The target was lipoprotein LpqN from Rhodococcus.

Target sequence: MPERPIGSDTMTVKEYLDAQQVTCTPSQPDAAAPVSVTIPQLPGWELAPPEAVPGAYTVLANPTNTSENWCPNAVLLHGELSAPVDAEQLLTCAFTDSRRLPDWRENESNRVPYQGHPSAFVRGVYIAEQWTVSATTRYVVVTHGSRQFMTQLTVTTLLDQADDLEVDVTVINVGLTITTS

Starting binder sequence: MRRAVREILRAADEFFAQGIDYEEFKKYVKKLKKDLKREGFSVGESEEILLQVWLRYLAHQAKRRQ

Modelled complex:
């Protein structure tokens, strides 16, 4: 249960990392890397070219479900922190990233660990220009030896499509796989 | 693994063995999500169950292609 007001006086992830003087360097998919991440590619979801979202690890889009010029999508970010930070503090900040979105209405949030890693999960609705967007975001902090990584998965649809794509969003989220070696 | 979880996964395997398509899978999962909430499974338990259900669906789909 959140203890703070939504959005007003809590740092975002970027603000927190800046205050810690820590940078997050985006990683590229590499099965031989000490930490790698994947999301399932469901029927109707296509891998977007790497240039579609610069810095993203993986982007999936569902073009056949494009509505009102909104294409449902999943954006996976994965990067290495230049120095380790307190995962609990970082993940508390993660909620602010969503709660500062225009007209944010939160459906669910929790700090349930994900695959044994510290995690933050938030799901809600916000207004982007003409669109009412349903967003599901998971942050995971992965520690591997002395190195620390941050993974962020955001799946978005229009609110009007949220029920029809509910299972797709669910499977992409629970199917996020973190592999350490 | 809790006994209830084993029964949920067994039921899923039995259903998937019938050769269901993705649209049928979606209907099954939508109902399962509601059932898990009604039965009081925690968020973490539900996520684990849903992952296992997906993996079993994939395994059945792979068998059908053989």
């Amino acid at each position: 249960m959140p203890e703070r007001p939504i959005g007003s006086d809590t740092m975002t992830v970027k603000e927190y990392l800046d205050a810690q003087q820590v940078t997050c360097t985006p990683s590229q998919p590499d099965a031989a890397a000490p930490v790698s991440v994947t999301i399932p590619q469901l029927p109707g979801w296509e891998l977007a070219p790497p240039e579609a979202v610069p810095g993203a690890y993986t982007v999936l889009a569902n073009p056949t479900n494009t509505s009102e010029n909104w294409c449902p999508n999943a954006v996976l970010l994965h990067g290495e922190l230049s120095a380790p930070v307190d995962a609990e503090q970082l993940l508390t900040c993660a909620f602010t990233d969503s709660r500062r979105l225009p007209d944010w209405r939160e459906n669910e949030s929790n700090r349930v660990p994900y695959q044994g890693h510290p995690s933050a999960f938030v799901r809600g609705v916000y207004i982007a220009e003409q669109w009412t967007v349903s967003a599901t975001t998971r942050y995971v902090v992965v520690t591997h030896g002395s190195r620390q990584f941050m993974t962020q998965l955001t799946v978005t649809t229009l609110l009007d499509q949220a029920d029809d794509l509910e299972v797709d969003v669910t499977v992409i989220n629970v199917g996020l796989t973190i592999t350490t070696s | 693994m809790r006994r209830a979880v084993r029964e949920i996964l067994r039921a899923a395997d039995e259903f998937f063995a019938q050769g269901i398509d993705y649209e049928e899978f979606k209907k099954y999962v939508k109902k399962l999500k509601k059932d898990l909430k009604r039965e009081g499974f925690s968020v973490g338990e539900s996520e684990e169950i849903l992952l296992q259900v997906w993996l079993r669906y994939l395994a059945h789909q792979a068998k059908r292609r053989q």

All structures and outcomes below were computed, not measured in experiments.

## Design 1: Lys30 and Lys33

Binder lysine 30 was mutated to asparagine and lysine 33 to serine. They had formed salt bridges with the target's Asp163 and Glu166, respectively. In silico, affinity fell far below that of the starting binder, which remained the template. No reliable pose emerged, possibly because this acidic patch needed positive partners.

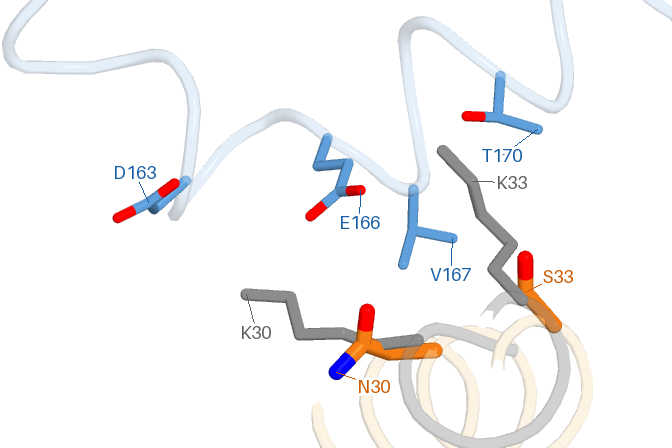
Lysine 30 to asparagine and lysine 33 to serine (old side chains gray, new orange), with target Asp163, Glu166 and Thr170 in blue. The close-ups each come from a single predicted structure, whose polar contacts are dashed; the description keeps to bonds found in a majority of the models.

## Design 2: Lys30 and Glu47

Lysine 30 went to glycine and glutamate 47 to histidine, replacing the partners of target Asp163 and Arg138. With both present, the binder's hold was predicted to loosen greatly. The pose was uncertain; lost charge pairs and glycine's helix-weakening flexibility may both have contributed.

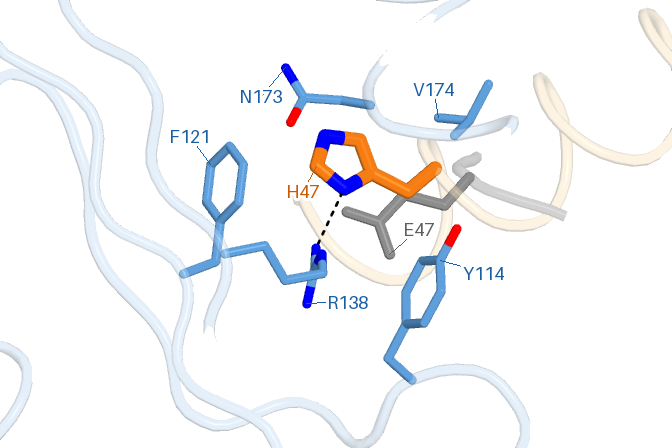
Glutamate 47 to histidine, near target Arg138 and Val174.

## Design 3: Tyr22 and Glu47

The mutations were tyrosine 22 to glutamine and glutamate 47 to methionine. Tyr22 had touched target Pro43 and Asp168, and Glu47 target Arg138 and Val174. Modelled in complex, the variant seemed a much weaker binder. It sat differently, with Gln22 free and Met47 against target Gly55, Ala56 and Leu77, suggesting that the original anchoring was lost.

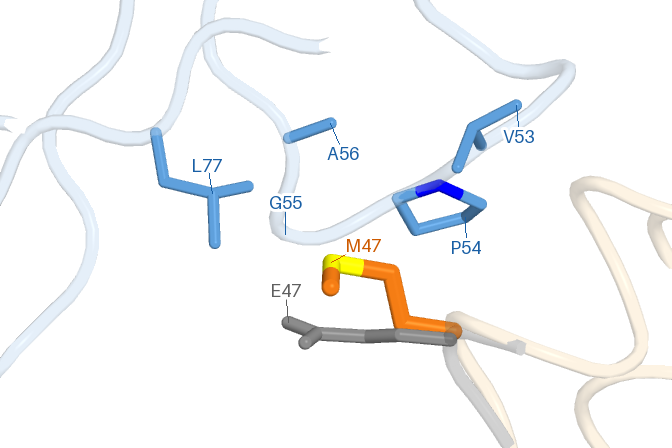
Glutamate 47 to methionine, near target Gly55, Ala56 and Leu77, with the old binder overlaid on the new pose.

## Design 4: Glu47

Mutating glutamate 47 to aspartate shortened the partner of target Arg138. The computed outcome was a decline in binding. The salt bridge and the contact with target Val174 both survived, so the shorter reach may have strained their geometry.

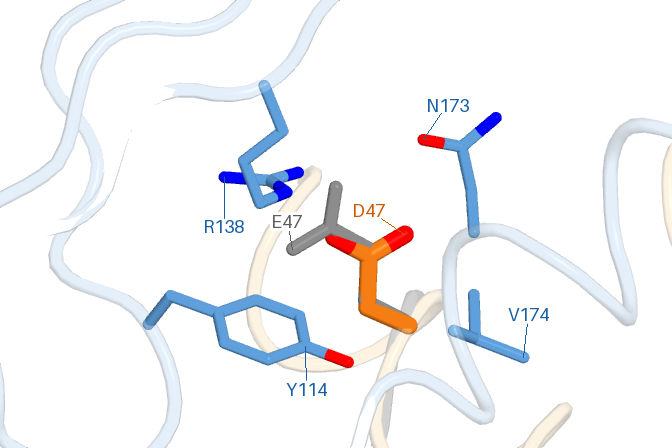
Glutamate 47 to aspartate, near target Arg138 and Val174.

## Design 5: Val29 and Glu47

Valine 29, which rested on target Val167, went to isoleucine, and glutamate 47, paired with target Arg138, to alanine. Predicted affinity dropped sharply. The binder shifted, placing Ile29 on target Pro43 and Ala47 on target Thr170 and Val171. Either extra bulk or the missing charge could have displaced it.

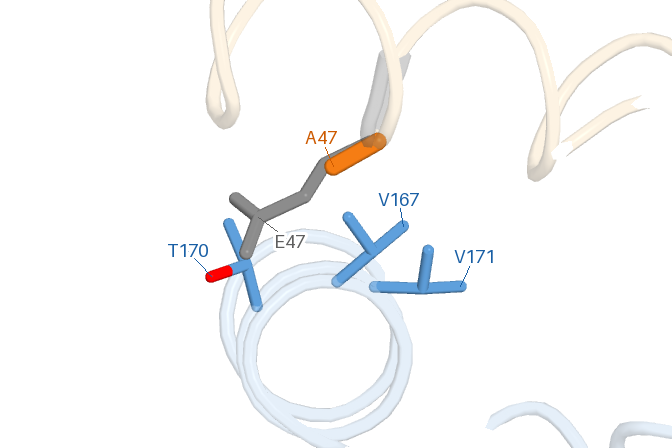
Glutamate 47 to alanine, near target Thr170 and Val171, with the old binder overlaid on the new pose.

## Design 6: Gln52 and Arg65

Glutamine 52 was mutated to asparagine and arginine 65 to alanine; neither had consistently touched the target. With this pair, the hold was predicted to tighten, and the design became the template. The new residues made no lasting contact either, although binder Tyr22 gained packing against target Leu42. Any benefit was probably indirect and could not be assigned to either mutation.

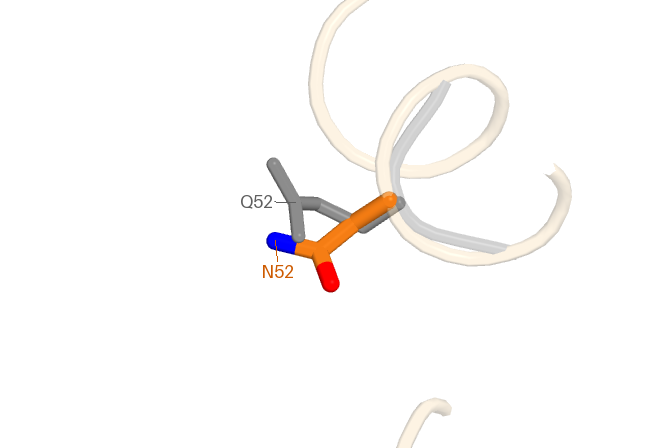
Glutamine 52 to asparagine, with no target residue near enough to draw.

## Design 7: Glu47

Glutamate 47, still paired with target Arg138, went to aspartate in the new template. The modelled variant appeared to bind more weakly. Asp47 kept the salt bridge, but binder Tyr22 left target Leu42. As in design 4, length seemed to matter alongside charge.

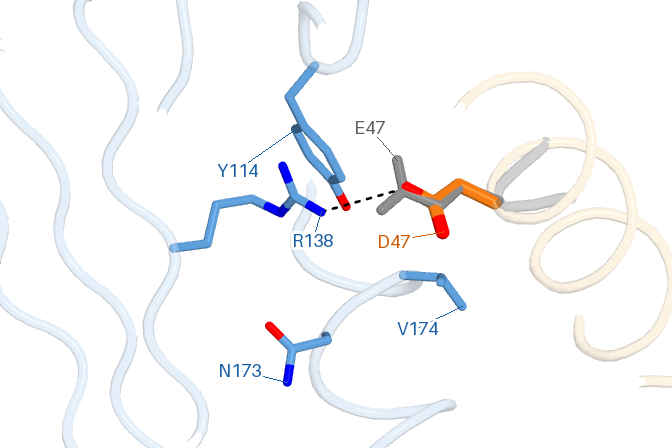
Glutamate 47 to aspartate, beside target Tyr114, Arg138 and Val174.

## Design 8: Lys33 and Leu51

Lysine 33 and leucine 51 were each mutated to tyrosine. The lysine had engaged target Glu166 and Thr170, and the leucine target Val174. The result was a steep decline in predicted binding. Tyr51 lay against target Val174 and Gly175, while Tyr33 found no stable partner. A new salt bridge from binder Lys26 to target Asp168 apparently could not compensate.

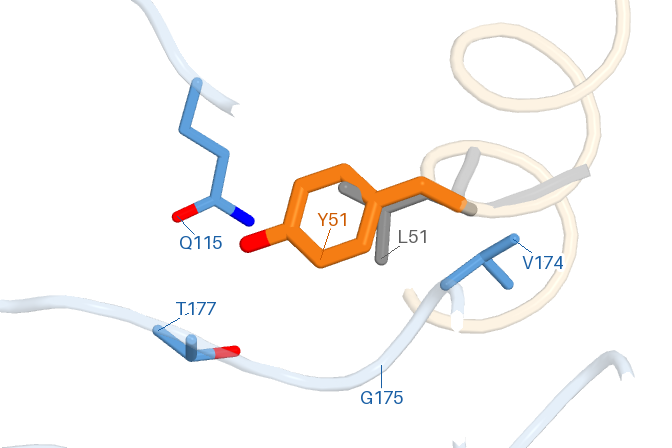
Leucine 51 to tyrosine, near target Val174 and Gly175.

## Design 9: Val43

Valine 43, which sat against target Val112, went to asparagine. In silico, affinity fell far below the template's. Asn43 hydrogen-bonded to target Glu108, but binder Tyr22 and Leu51 lost their packing against target Leu42 and Val174. The polar bond was probably a poor trade for hydrophobic contact.

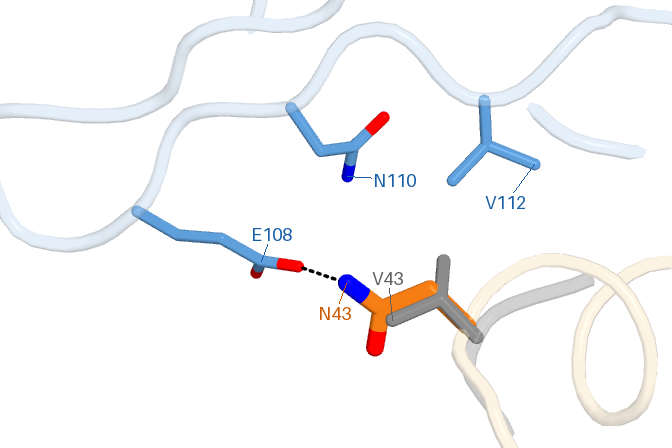
Valine 43 to asparagine, near target Glu108, Asn110 and Val112.

## Design 10: Tyr22 and Trp54

Tyrosine 22 went to leucine and tryptophan 54 to methionine. The tyrosine had contacted target Leu42, Pro43 and Asp168, and the tryptophan target Pro40, Leu42 and Val171. With both replaced, the predicted grip loosened greatly. No dependable pose was found, perhaps because smaller side chains could not cover this largely hydrophobic surface.

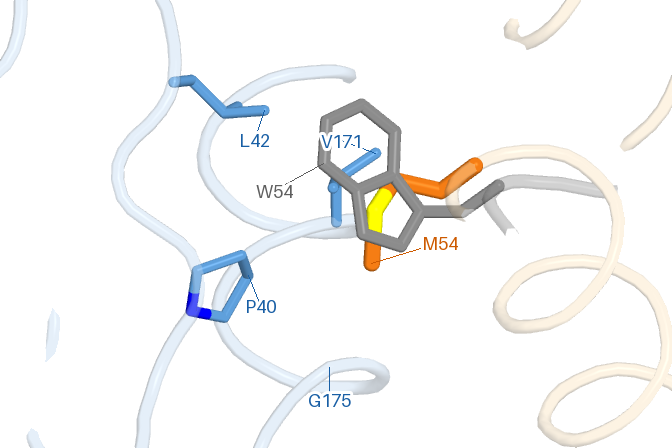
Tryptophan 54 to methionine, near target Pro40, Leu42 and Val171.

## Design 11: Lys33

Lysine 33, the partner of target Glu166 and Thr170, was mutated to histidine. In the model, this seemed a far weaker binder. His33 only grazed those residues, though binder Lys26 paired with target Asp168. Histidine, shorter and mostly uncharged, probably could not replace lysine's salt bridge.

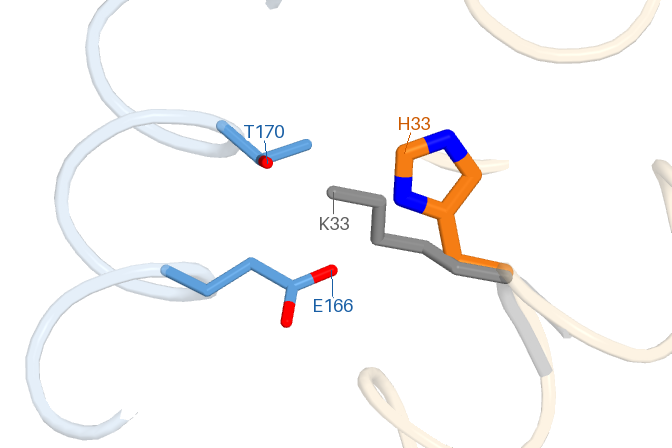
Lysine 33 to histidine, near target Glu166 and Thr170.

## Design 12: Val29 and Trp54

Valine 29 went to leucine and tryptophan 54 to methionine. The valine had touched target Val167, and the tryptophan target Pro40, Leu42 and Val171. The computed outcome was a large loss of binding, with no trustworthy pose. Together with design 10, this hinted that Trp54 mattered, although neither design isolated it.

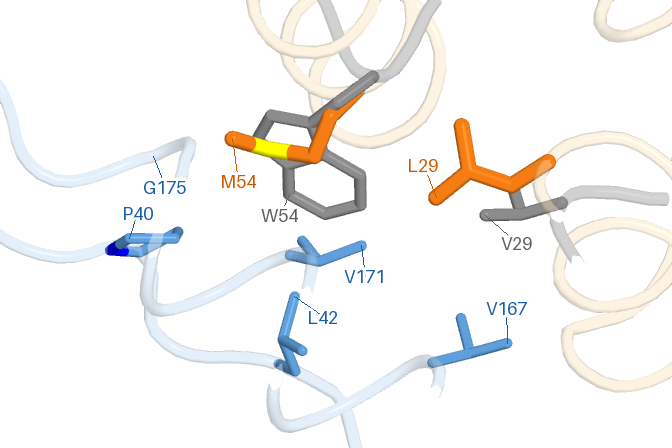
Tryptophan 54 to methionine and valine 29 to leucine, near target Pro40, Leu42, Val167 and Val171.

## Design 13: Phe25

Phenylalanine 25, which lay against target Val171, was mutated to tyrosine. Calculated affinity declined steeply. The ring kept its contact, while binder Lys26 paired with target Asp168 and binder Tyr22 left target Leu42. These shifts did not clearly explain the loss; the added hydroxyl may have fitted poorly.

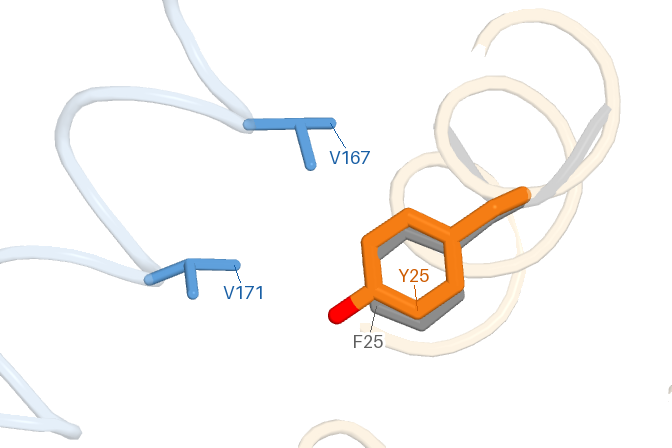
Phenylalanine 25 to tyrosine, near target Val167 and Val171.

## Design 14: Tyr22

Tyrosine 22, which covered target Leu42 and Pro43 and hydrogen-bonded to target Asp168, went to glutamate. With this mutation, the hold was predicted to slacken severely. The pose was unresolved, plausibly because the ring was gone and Asp168 repelled the new charge.

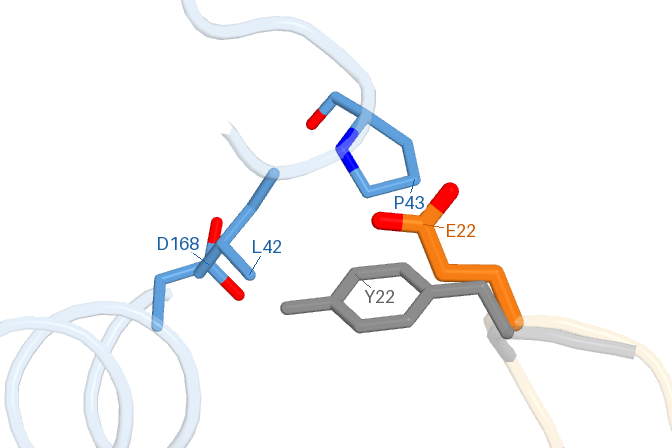
Tyrosine 22 to glutamate, overlaid on the template's pose, near target Leu42, Pro43 and Asp168.

## Design 15: Tyr22

Tyrosine 22, with those same contacts, was next mutated to threonine. The modelled variant looked much weaker as a binder and could not be placed reliably. Since threonine is neutral, the missing ring and reach explained both single mutations better than repulsion alone.

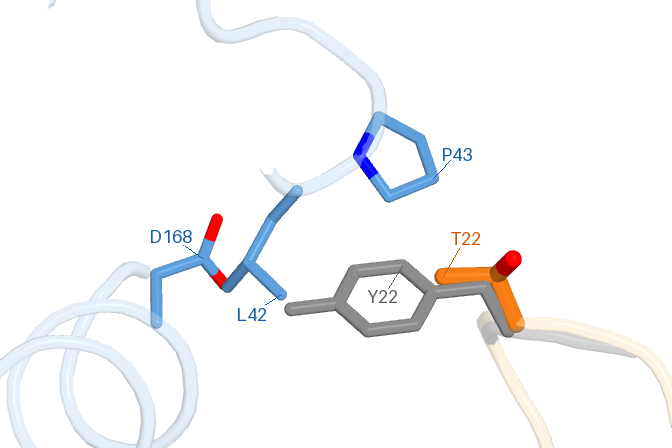
Tyrosine 22 to threonine, near target Leu42, Pro43 and Asp168.

## Design 16: Leu51

Leucine 51, which touched only target Val174, went to arginine. The predicted outcome was improved binding, and this design became the template. Arg51 hydrogen-bonded to target Tyr114, Gln115 and Thr177 and to the backbone of Val174 and Leu176, while lying against Gln115 and Val174. This network apparently outweighed the packing lost by binder Phe25 and Glu47.

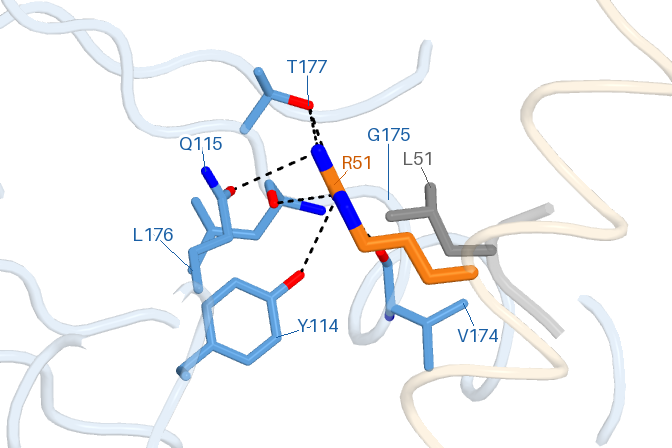
Leucine 51 to arginine, among target Tyr114, Gln115, Val174, Leu176 and Thr177.

## Design 17: Lys33 and Arg51

Lysine 33, bonded to target Glu166 and Thr170, went to asparagine, and arginine 51, the hub of that network, back to leucine. In silico, affinity dropped far below the template's. Asn33 scarcely reached the lysine's partners, and Leu51 kept only target Val174, which binder Glu47 also touched again. Both sets of lost polar bonds probably contributed.

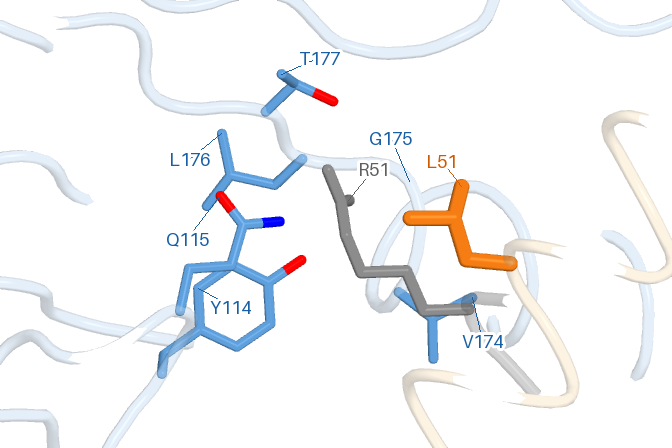
Arginine 51 to leucine, near target Tyr114, Gln115, Val174 and Thr177.

## Design 18: Phe25

Phenylalanine 25, by now only brushing target Val171, was mutated to valine. With valine there, the predicted hold loosened greatly. Val25 made no lasting contact. Binder Tyr22 gained packing against target Asp168, but Lys30 lost its hydrogen bond to target Asp163 and Lys33 its packing against target Thr170. Given design 13, phenylalanine's exact shape may have helped seat the binder's second helix.

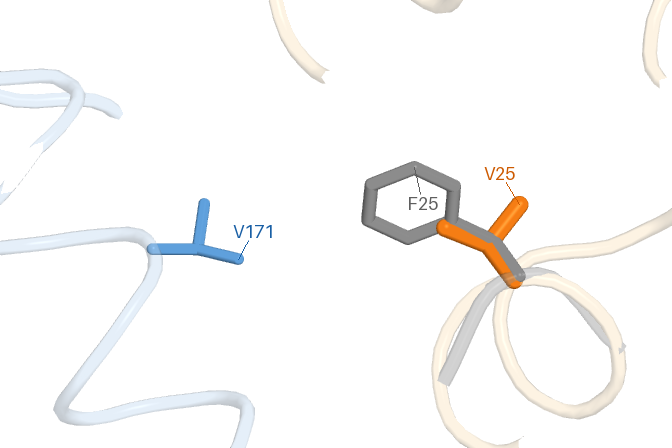
Phenylalanine 25 to valine, near target Val171.

## What the target wanted

Design 16 was the best overall and was predicted to bind far better than the starting binder. It carried leucine 51 to arginine, glutamine 52 to asparagine and arginine 65 to alanine.

Final sequence: MRRAVREILRAADEFFAQGIDYEEFKKYVKKLKKDLKREGFSVGESEEILRNVWLRYLAHQAKRAQ

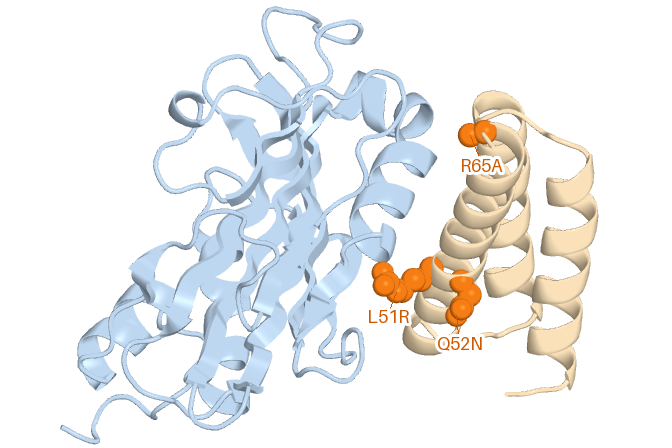
The final complex, with the target pale blue, the binder pale orange and the mutated side chains as orange spheres.

On the binder's second helix, the predictions favored tyrosine at 22, with its ring against target Leu42 and Pro43 and a hydrogen bond to Asp168. They also favored phenylalanine at 25 and a long, positive lysine at 33 for target Glu166 and Thr170. Binder Lys26 and Val29 covered target Val167, while Lys30 bonded to target Asp163's backbone and, in the final model, paired with Glu166.

On the third helix, they favored glutamate's reach at 47 for target Arg138, and arginine at 51 for the polar groups around target Gln115 and Thr177. Binder Leu50 rested on target Val174, and Trp54 offered a broad ring to target Pro40, Leu42 and Val171, although it was only ever mutated alongside another residue.

The predictions argued against removing the ring at 22, shrinking or hydroxylating Phe25, shortening the charged residues at 33 and 47, and putting polar asparagine at 43.